# Designing a minibinder against putative glutaredoxin.1

The target was putative glutaredoxin.1 from Deinococci.

Target sequence: MITMYSTAWCSDCKATKMALERLGLSYTEIDIDQHPEGERLVLEANAGRRSVPTLVYAGQAASMSRFSVKKLQEWLEQVGLLEAARS

Starting binder sequence: DEKERMKRLAKKYLENPEEVVEQLKKASKEEREEMMHVFLNAMSYAFDESDEESKEKKKKLMRAFKEVLEENGEEEEEPFDGFFFLFEAYVQ

Folding the sequences together gives this model.
């Protein structure tokens, strides 16, 4: 459901995955070093910056670089997933 | 290789935790944020759960970061709130 664009050995990516799992949210991970179309999406979503992790849900993208619980929760609420995570 | 670079940084941090703590106490808020980011990435590359000595040294450094952030009242401030989330996961 959620797609996370990441790279290997990324602490923000690990933190984001751990938080999503604790909230009971499913995600698919795409390594942008191995997927040029995914890298292009990340660049387009982030003003030309290769910012990881980048989360995409229902056509809405947000970077979670410099992971923050507040930032993730705000995005989840924005895309309508926060209520599902609490249930 | 970035993996090897992060391994060297992690080793340096683990060998001199008291020096890292001293630097944290002297750092500005902006410097602490950057040090936290570098530290978390370095530990992510070099983390070995089966090595008890490295696990204990990592926990010691995590506690030191936590204490400095609390001392400065930053525990709920972005992105430091992310550190406290990771602390609960790693230092239980």

All structures and binding outcomes described here were predicted by computation, and none was measured.

## 1. Binder positions 37 and 76

The edits p.His37Arg and p.Glu76Gln were together predicted to be strongly deleterious. In the starting binder, His37 lay against target Arg66 and hydrogen-bonded to it, while the backbone of loop residue Glu76 bonded to target Lys70. The candidate could not be placed reliably on the target. Setting one arginine against another may have caused repulsion, although the edits were not separated. The starting binder remained the working design.

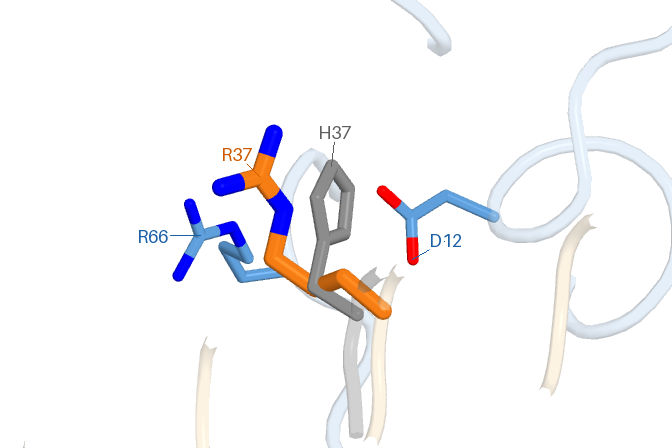
The edit p.His37Arg is overlaid on the earlier pose, with the old side chain in gray, the new one in orange, and target Asp12 and Arg66 in blue. These views use one predicted model apiece and draw its polar contacts as dashes; the discussion ignores those that don't recur across predictions.

## 2. Binder positions 16, 19 and 44

With p.Asn16His, p.Glu19Ala and p.Ser44Asn, computed binding went up. Binder positions 16 and 19 had no persistent contact before or after. In helix 3, Ser44 had touched target Ser11 and hydrogen-bonded to target Lys14. Asn44 still touched Ser11, but now rested against target Trp9 and bonded to its backbone. The longer amide side chain plausibly reached a backbone group that serine could not.

Elsewhere, binder Glu78 replaced Asp81 as the hydrogen-bond partner of target Ser68, and binder Glu33 lost its salt bridge to target Arg66. All three edits entered the working design.

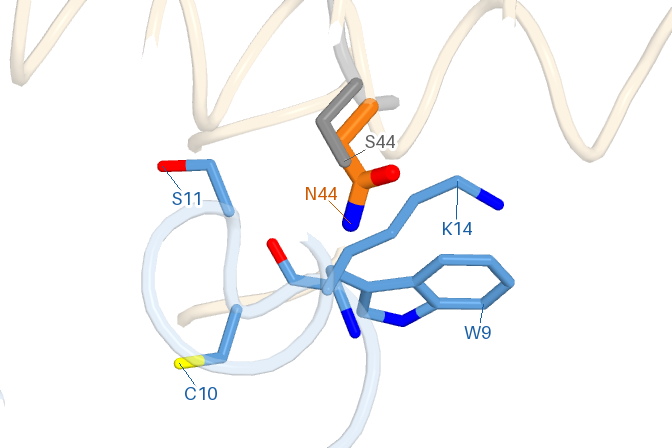
The edit p.Ser44Asn is shown with target Trp9, Cys10, Ser11 and Lys14.

## 3. Binder positions 37, 81 and 85

The candidate carrying p.His37Lys, p.Asp81Ile and p.Phe85Leu was expected to be a much weaker binder. In helix 5 of the working design, Asp81 hydrogen-bonded to the backbone of target Val69, and Phe85 sat among target Ala15, Met18, Ala19, Arg22, Phe67 and Val69. No dependable model of the new complex emerged. Isoleucine cannot form a side-chain hydrogen bond, leucine offers less surface than phenylalanine, and binder Lys37 might have repelled target Arg66, so any of the edits could have contributed. None was kept.

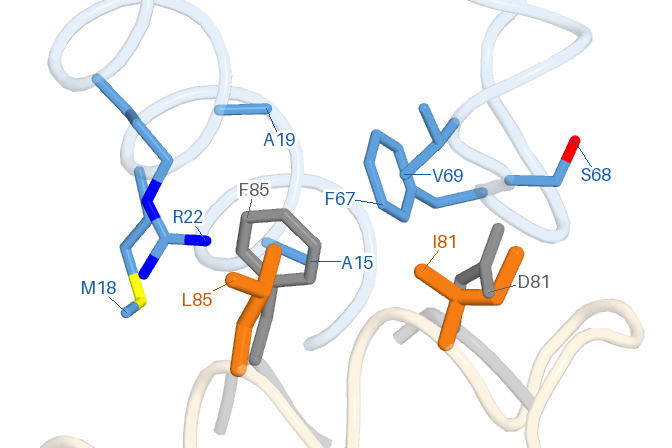
The edits p.Phe85Leu and p.Asp81Ile are superimposed on the earlier pose beside target Met18, Arg22, Phe67, Ser68 and Val69.

## 4. Binder positions 3, 54 and 84

After p.Lys3Asp, p.Ser54Thr and p.Phe84Asn, the modelled interface improved greatly. In helix 1, Lys3 had leaned on target Trp9, whereas Asp3 lay near the like charge of target Asp33, normally an unfavorable arrangement. Binder positions 54 and 84 had no lasting contact in either form. However, binder Met6 and Asn41 now packed against target Trp9. Better enclosure of that indole ring may have outweighed the repulsion, but no single edit could be credited. This candidate became the working design.

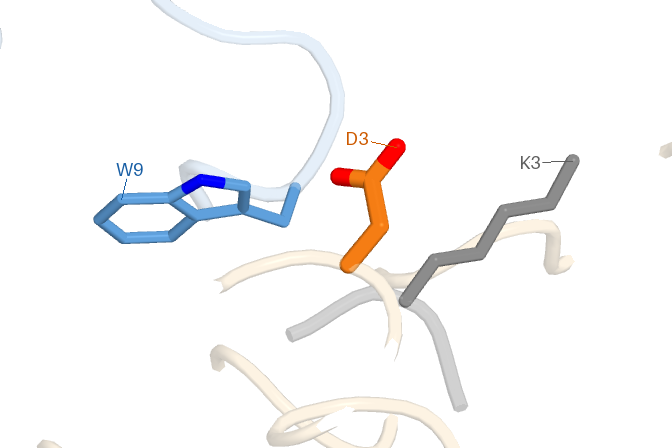
The edit p.Lys3Asp appears beside target Trp9.

## 5. Binder positions 41, 44, 50 and 85

Combining p.Asn41Asp, p.Asn44Met, p.Ser50Ala and p.Phe85Tyr sent computed binding sharply down. Binder Asp41 preserved the hydrogen bonds to target Ser11 but lost the packing against Trp9. Binder Met44 touched target Lys14 and gave up the bonds that Asn44 had made to the backbone of target Trp9 and Cys10. Binder Tyr85 no longer reached target Ala15 or Phe67, and loop position 50 stayed out of contact. Lost backbone bonds and a hydroxyl on a largely nonpolar patch were both plausible costs. The working design was unchanged.

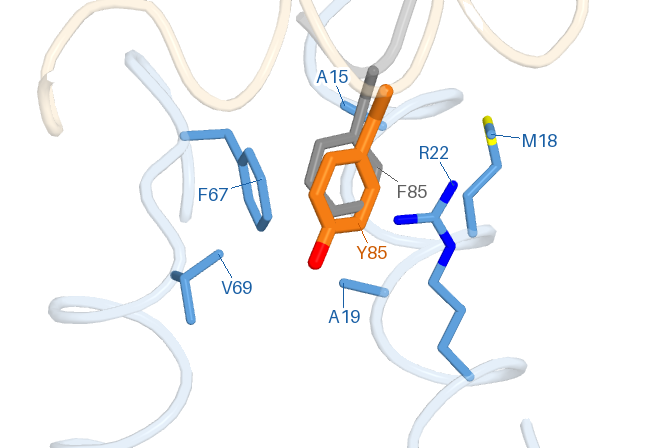
The edit p.Phe85Tyr is drawn among target Ala15, Met18, Ala19, Arg22, Phe67 and Val69.

## 6. Binder positions 66 and 72

The pair p.Lys66Arg and p.Asn72His was predicted to be deleterious. Both positions lay in binder helix 4, and neither engaged the target consistently before or after. The contacts did not explain the decline, and the edits were dropped.

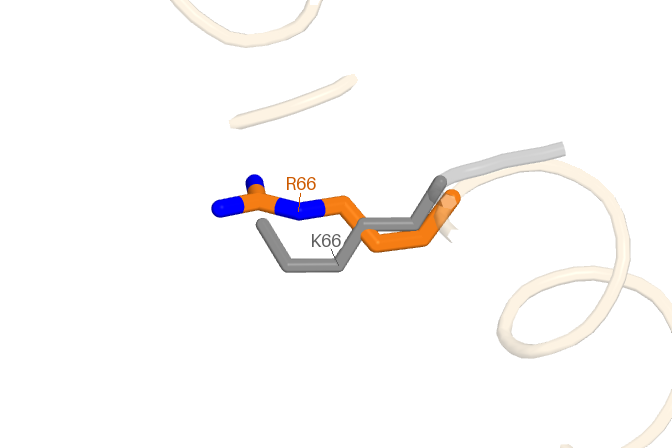
The binder edit p.Lys66Arg is shown with no target residue near enough to draw.

## 7. Binder positions 3, 37 and 44

Introducing p.Asp3Pro, p.His37Asp and p.Asn44Gln made the modelled interface deteriorate severely. The binding pose became too uncertain to assign new contacts. Proline removed the charge near target Asp33 but may have disturbed the start of binder helix 1. Aspartate, although opposite in charge to target Arg66, lacked the histidine ring that had rested against it. Glutamine's extra methylene may have moved the amide out of register with the backbone of target Trp9 and Cys10. The candidate was set aside.

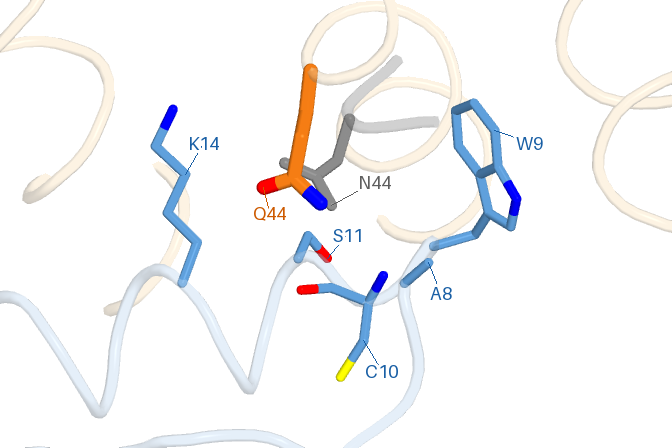
The edit p.Asn44Gln is shown near target Ala8, Trp9, Cys10, Ser11 and Lys14.

## 8. Binder positions 6, 45 and 85

With p.Met6Arg, p.Tyr45Trp and p.Phe85Val, the candidate was expected to be a weaker binder. Binder Arg6 and Trp45 both packed against target Trp9, as their predecessors had, although binder Glu2 lost that contact. Binder Val85 reached only target Ala15 and Met18, losing Ala19, Arg22, Phe67 and Val69. The small branched side chain probably covered too little of this patch, though its effect was not isolated. The working design stood.

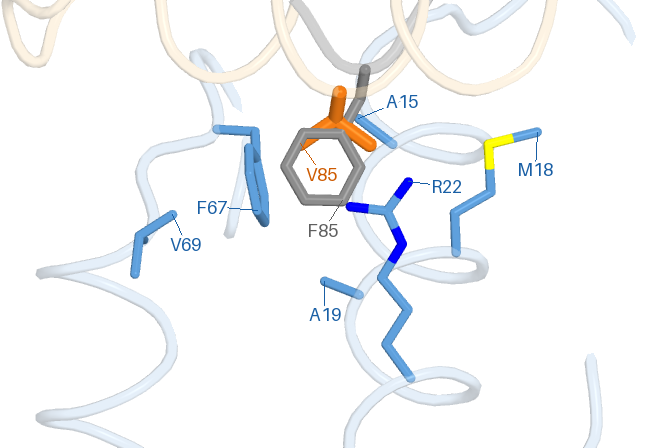
The edit p.Phe85Val appears with target Ala15, Met18, Ala19, Arg22, Phe67 and Val69.

## 9. Binder positions 2 and 82

Together, p.Glu2Met and p.Gly82Ala were predicted to be beneficial. Binder Met2 lay against target Trp9 just as Glu2 had, but offered the ring an uncharged, more hydrophobic partner. Binder Gly82 had only grazed target Ala15 and Phe67, and Ala82 brushed these and target Asp12. Alanine favors helices more than glycine does, so it may also have steadied helix 5. Both edits were carried forward.

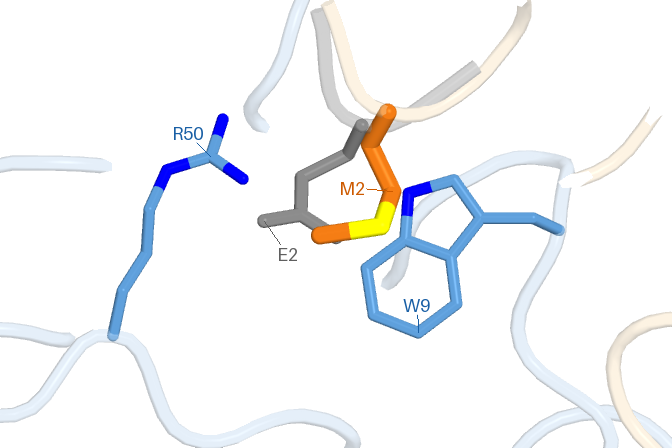
The edit p.Glu2Met is drawn with target Trp9 and Arg50.

## 10. Binder positions 44, 45, 78 and 81

Under p.Asn44Phe, p.Tyr45Lys, p.Glu78Asn and p.Asp81Thr, computed binding fell steeply. In the working design, Asn44 and Tyr45 engaged the target loop around Trp9, while Glu78 and Asp81 hydrogen-bonded to target Ser68 and the Val69 backbone, respectively. The candidate yielded no trustworthy bound arrangement, perhaps because both anchoring regions were altered at once. The edits were discarded.

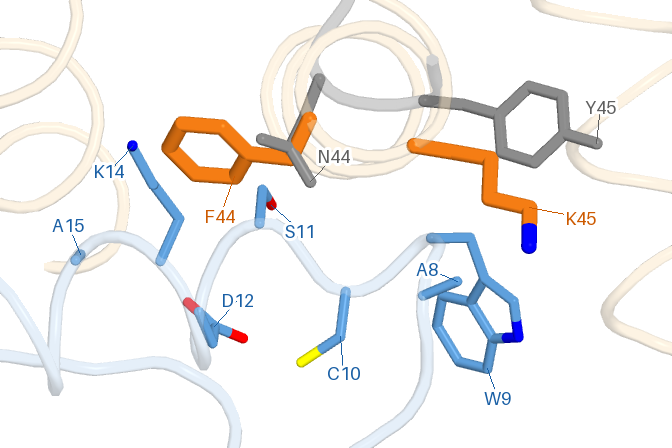
The edits p.Asn44Phe and p.Tyr45Lys are laid over the earlier pose near target Trp9, Cys10, Ser11 and Lys14.

## 11. Binder positions 45 and 85

The edits p.Tyr45Phe and p.Phe85Asp were predicted to be highly deleterious. The candidate's position on the target was unresolved. Binder position 45, which had packed against target Trp9, lost only a hydroxyl. Position 85 exchanged an aromatic ring for a short carboxylate at the patch around target Met18, Phe67 and Val69. Burying a charge is costly, making this the likelier, though unproven, cause. Neither edit was retained.

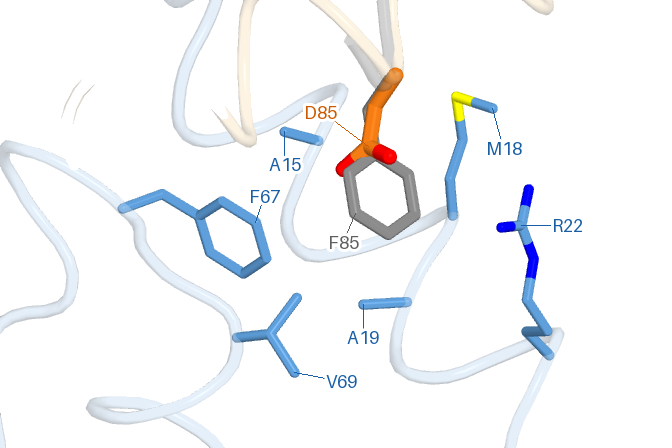
The edit p.Phe85Asp is overlaid on the earlier pose among target Ala15, Met18, Ala19, Arg22, Phe67 and Val69.

## 12. Binder positions 2, 41 and 86

Following p.Met2Leu, p.Asn41Asp and p.Leu86Met, the modelled interface deteriorated greatly. Binder positions 2, 6 and 41 all lost their packing against target Trp9, though Asp41 still bonded to target Ser11. Binder Asn44 gained packing against that tryptophan but lost its bond to the target Cys10 backbone. Where binder Leu86 had touched target Ser11, Lys14 and Ala15, Met86 met only Lys14. A looser fit in both places was a reasonable explanation, and the working design stayed as it was.

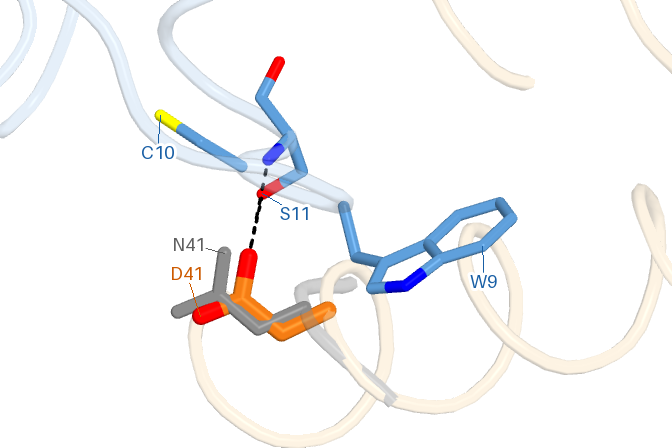
The edit p.Asn41Asp is shown beside target Trp9, Cys10 and Ser11.

## 13. Binder positions 2, 40, 44 and 86

The candidate with p.Met2Glu, p.Leu40Ile, p.Asn44Ala and p.Leu86Phe was expected to bind far more weakly. No reliable complex was obtained. Binder Ala44 lacked the amide that had bonded to the target backbone, and Glu2 restored a charge at a position facing target Trp9. Binder Phe86 may have been too bulky for leucine's place against target Ser11, Lys14 and Ala15, while binder Leu40 had only skimmed Ser11. None of the edits went forward.

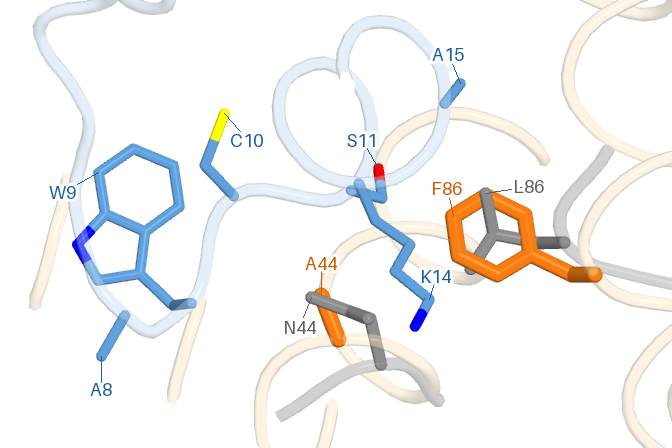
The edits p.Asn44Ala and p.Leu86Phe are superimposed on the earlier pose with target Trp9, Cys10, Ser11, Lys14 and Ala15.

## 14. Binder positions 20 and 90

With p.Val20Phe and p.Tyr90Phe, computed binding went down by a large margin. Binder position 90 kept its packing against target Lys14, and position 20 in helix 2 had no stable contact in either form. Yet binder Met2 and Met6 lost touch with target Trp9, while binder Asn44 and Asp48 gained packing there. The larger residue at position 20 may have shifted helix 1 indirectly, although a role for the lost hydroxyl could not be excluded. The candidate was not adopted.

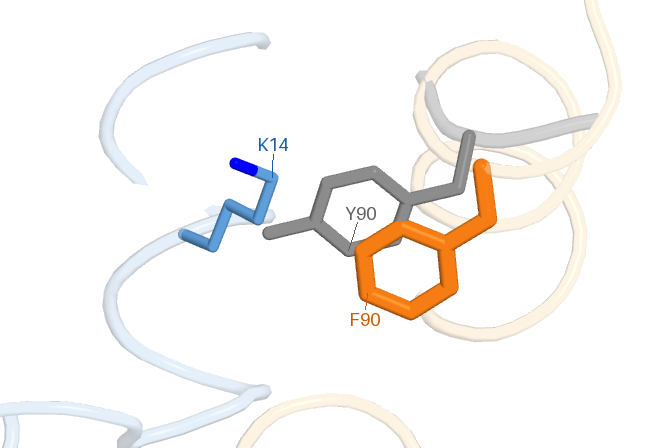
The edit p.Tyr90Phe appears next to target Lys14.

## 15. Binder positions 26, 49, 58 and 65

The candidate bearing p.Lys26Asn, p.Glu49Arg, p.Lys58Ile and p.Phe65Val was expected to be a stronger binder. None of the original residues had held a persistent target contact. Afterwards, binder loop residue Arg49 just brushed target Ala8, while the others, in helices 2 and 4, remained unengaged. So slight a contact did not account for the gain. All four edits joined the working design.

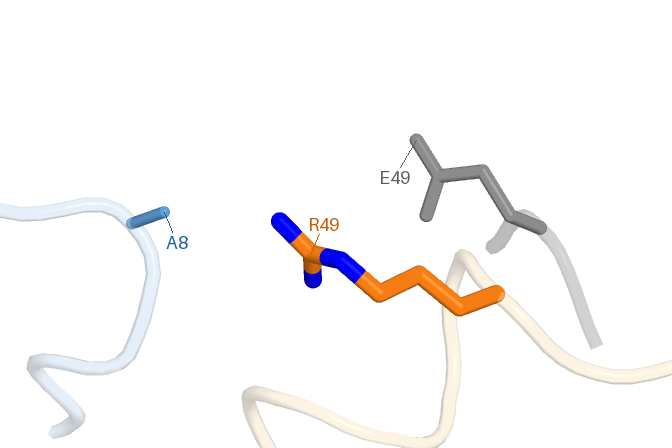
The edit p.Glu49Arg is drawn near target Ala8.

## 16. Binder positions 41, 82 and 86

The combination of p.Asn41Thr, p.Ala82Ile and p.Leu86Tyr was predicted to be strongly deleterious. Binder Ile82 packed against target Ser11, Asp12 and Ala15, where alanine had hardly reached the surface. Binder Tyr86 added hydrogen bonds to the backbone of target Ser11 and Ala15, and binder Asp48 formed a salt bridge with target Lys14.

However, binder Thr41 lost asparagine's bonds to target Ser11, and binder Asn44 lost its bonds to the backbone of target Trp9 and Cys10. The new contacts apparently could not compensate for that network, and the edits were not kept.

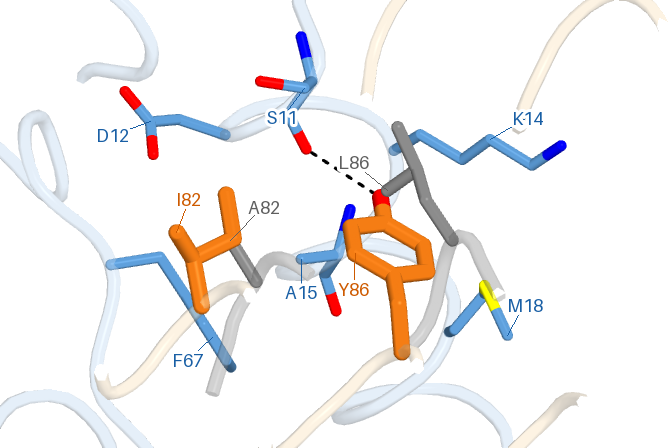
The edits p.Leu86Tyr and p.Ala82Ile are shown with target Ser11, Asp12, Lys14, Ala15, Met18 and Phe67.

## The resulting design

Candidate 15 was the best overall and was predicted to bind far more strongly than the starting binder, with a confidently modelled interface. It carried the edits of candidates 2, 4, 9 and 15.

Final binder sequence: DMDERMKRLAKKYLEHPEAVVEQLKNASKEEREEMMHVFLNAMNYAFDRSDEETKEKIKKLMRAVKEVLEENGEEEEEPFDAFNFLFEAYVQ

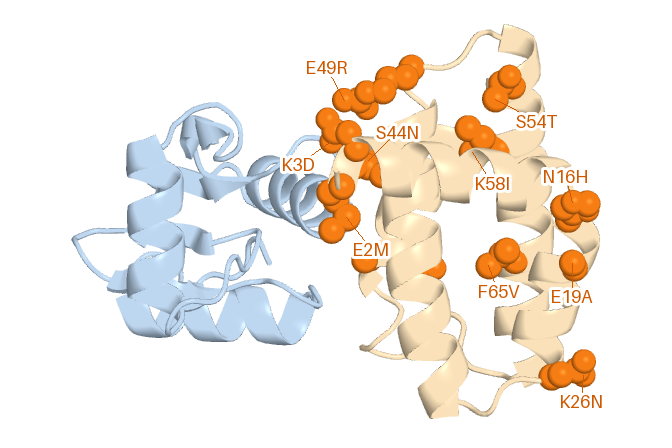
The whole final complex is shown with the target in pale blue, the binder in pale orange, and side chains that differ from the start as orange spheres.

## What the predictions favored

Because edits always came in groups, the preferences at individual positions were inferences.

Around target Trp9, Cys10 and Ser11, the predictions favored asparagines at binder positions 41 and 44 to bond with the backbone, and binder Met2, Met6 and Tyr45 to enclose the indole. Every candidate that replaced either asparagine lost computed binding, even when the substitute was chemically similar.

On the patch around target Ala15, Met18, Phe67 and Val69, they favored phenylalanine at binder position 85, supported by Leu86, Ala89 and a small residue at 82. Among the polar contacts, they favored keeping binder His37 and Glu34 at target Arg66, binder Glu78 at target Ser68, and binder Asp81 at the target Val69 backbone. In the final model, binder Glu88 also paired with target Arg22, and binder Tyr90 rested on target Lys14.

The predictions argued against replacing binder His37 with a charged residue, making position 85 smaller or more polar, placing bulky residues at 82 and 86, or loosening helix 1 from target Trp9. They also disfavored extra contacts gained at the expense of the asparagines' hydrogen bonds to the target backbone.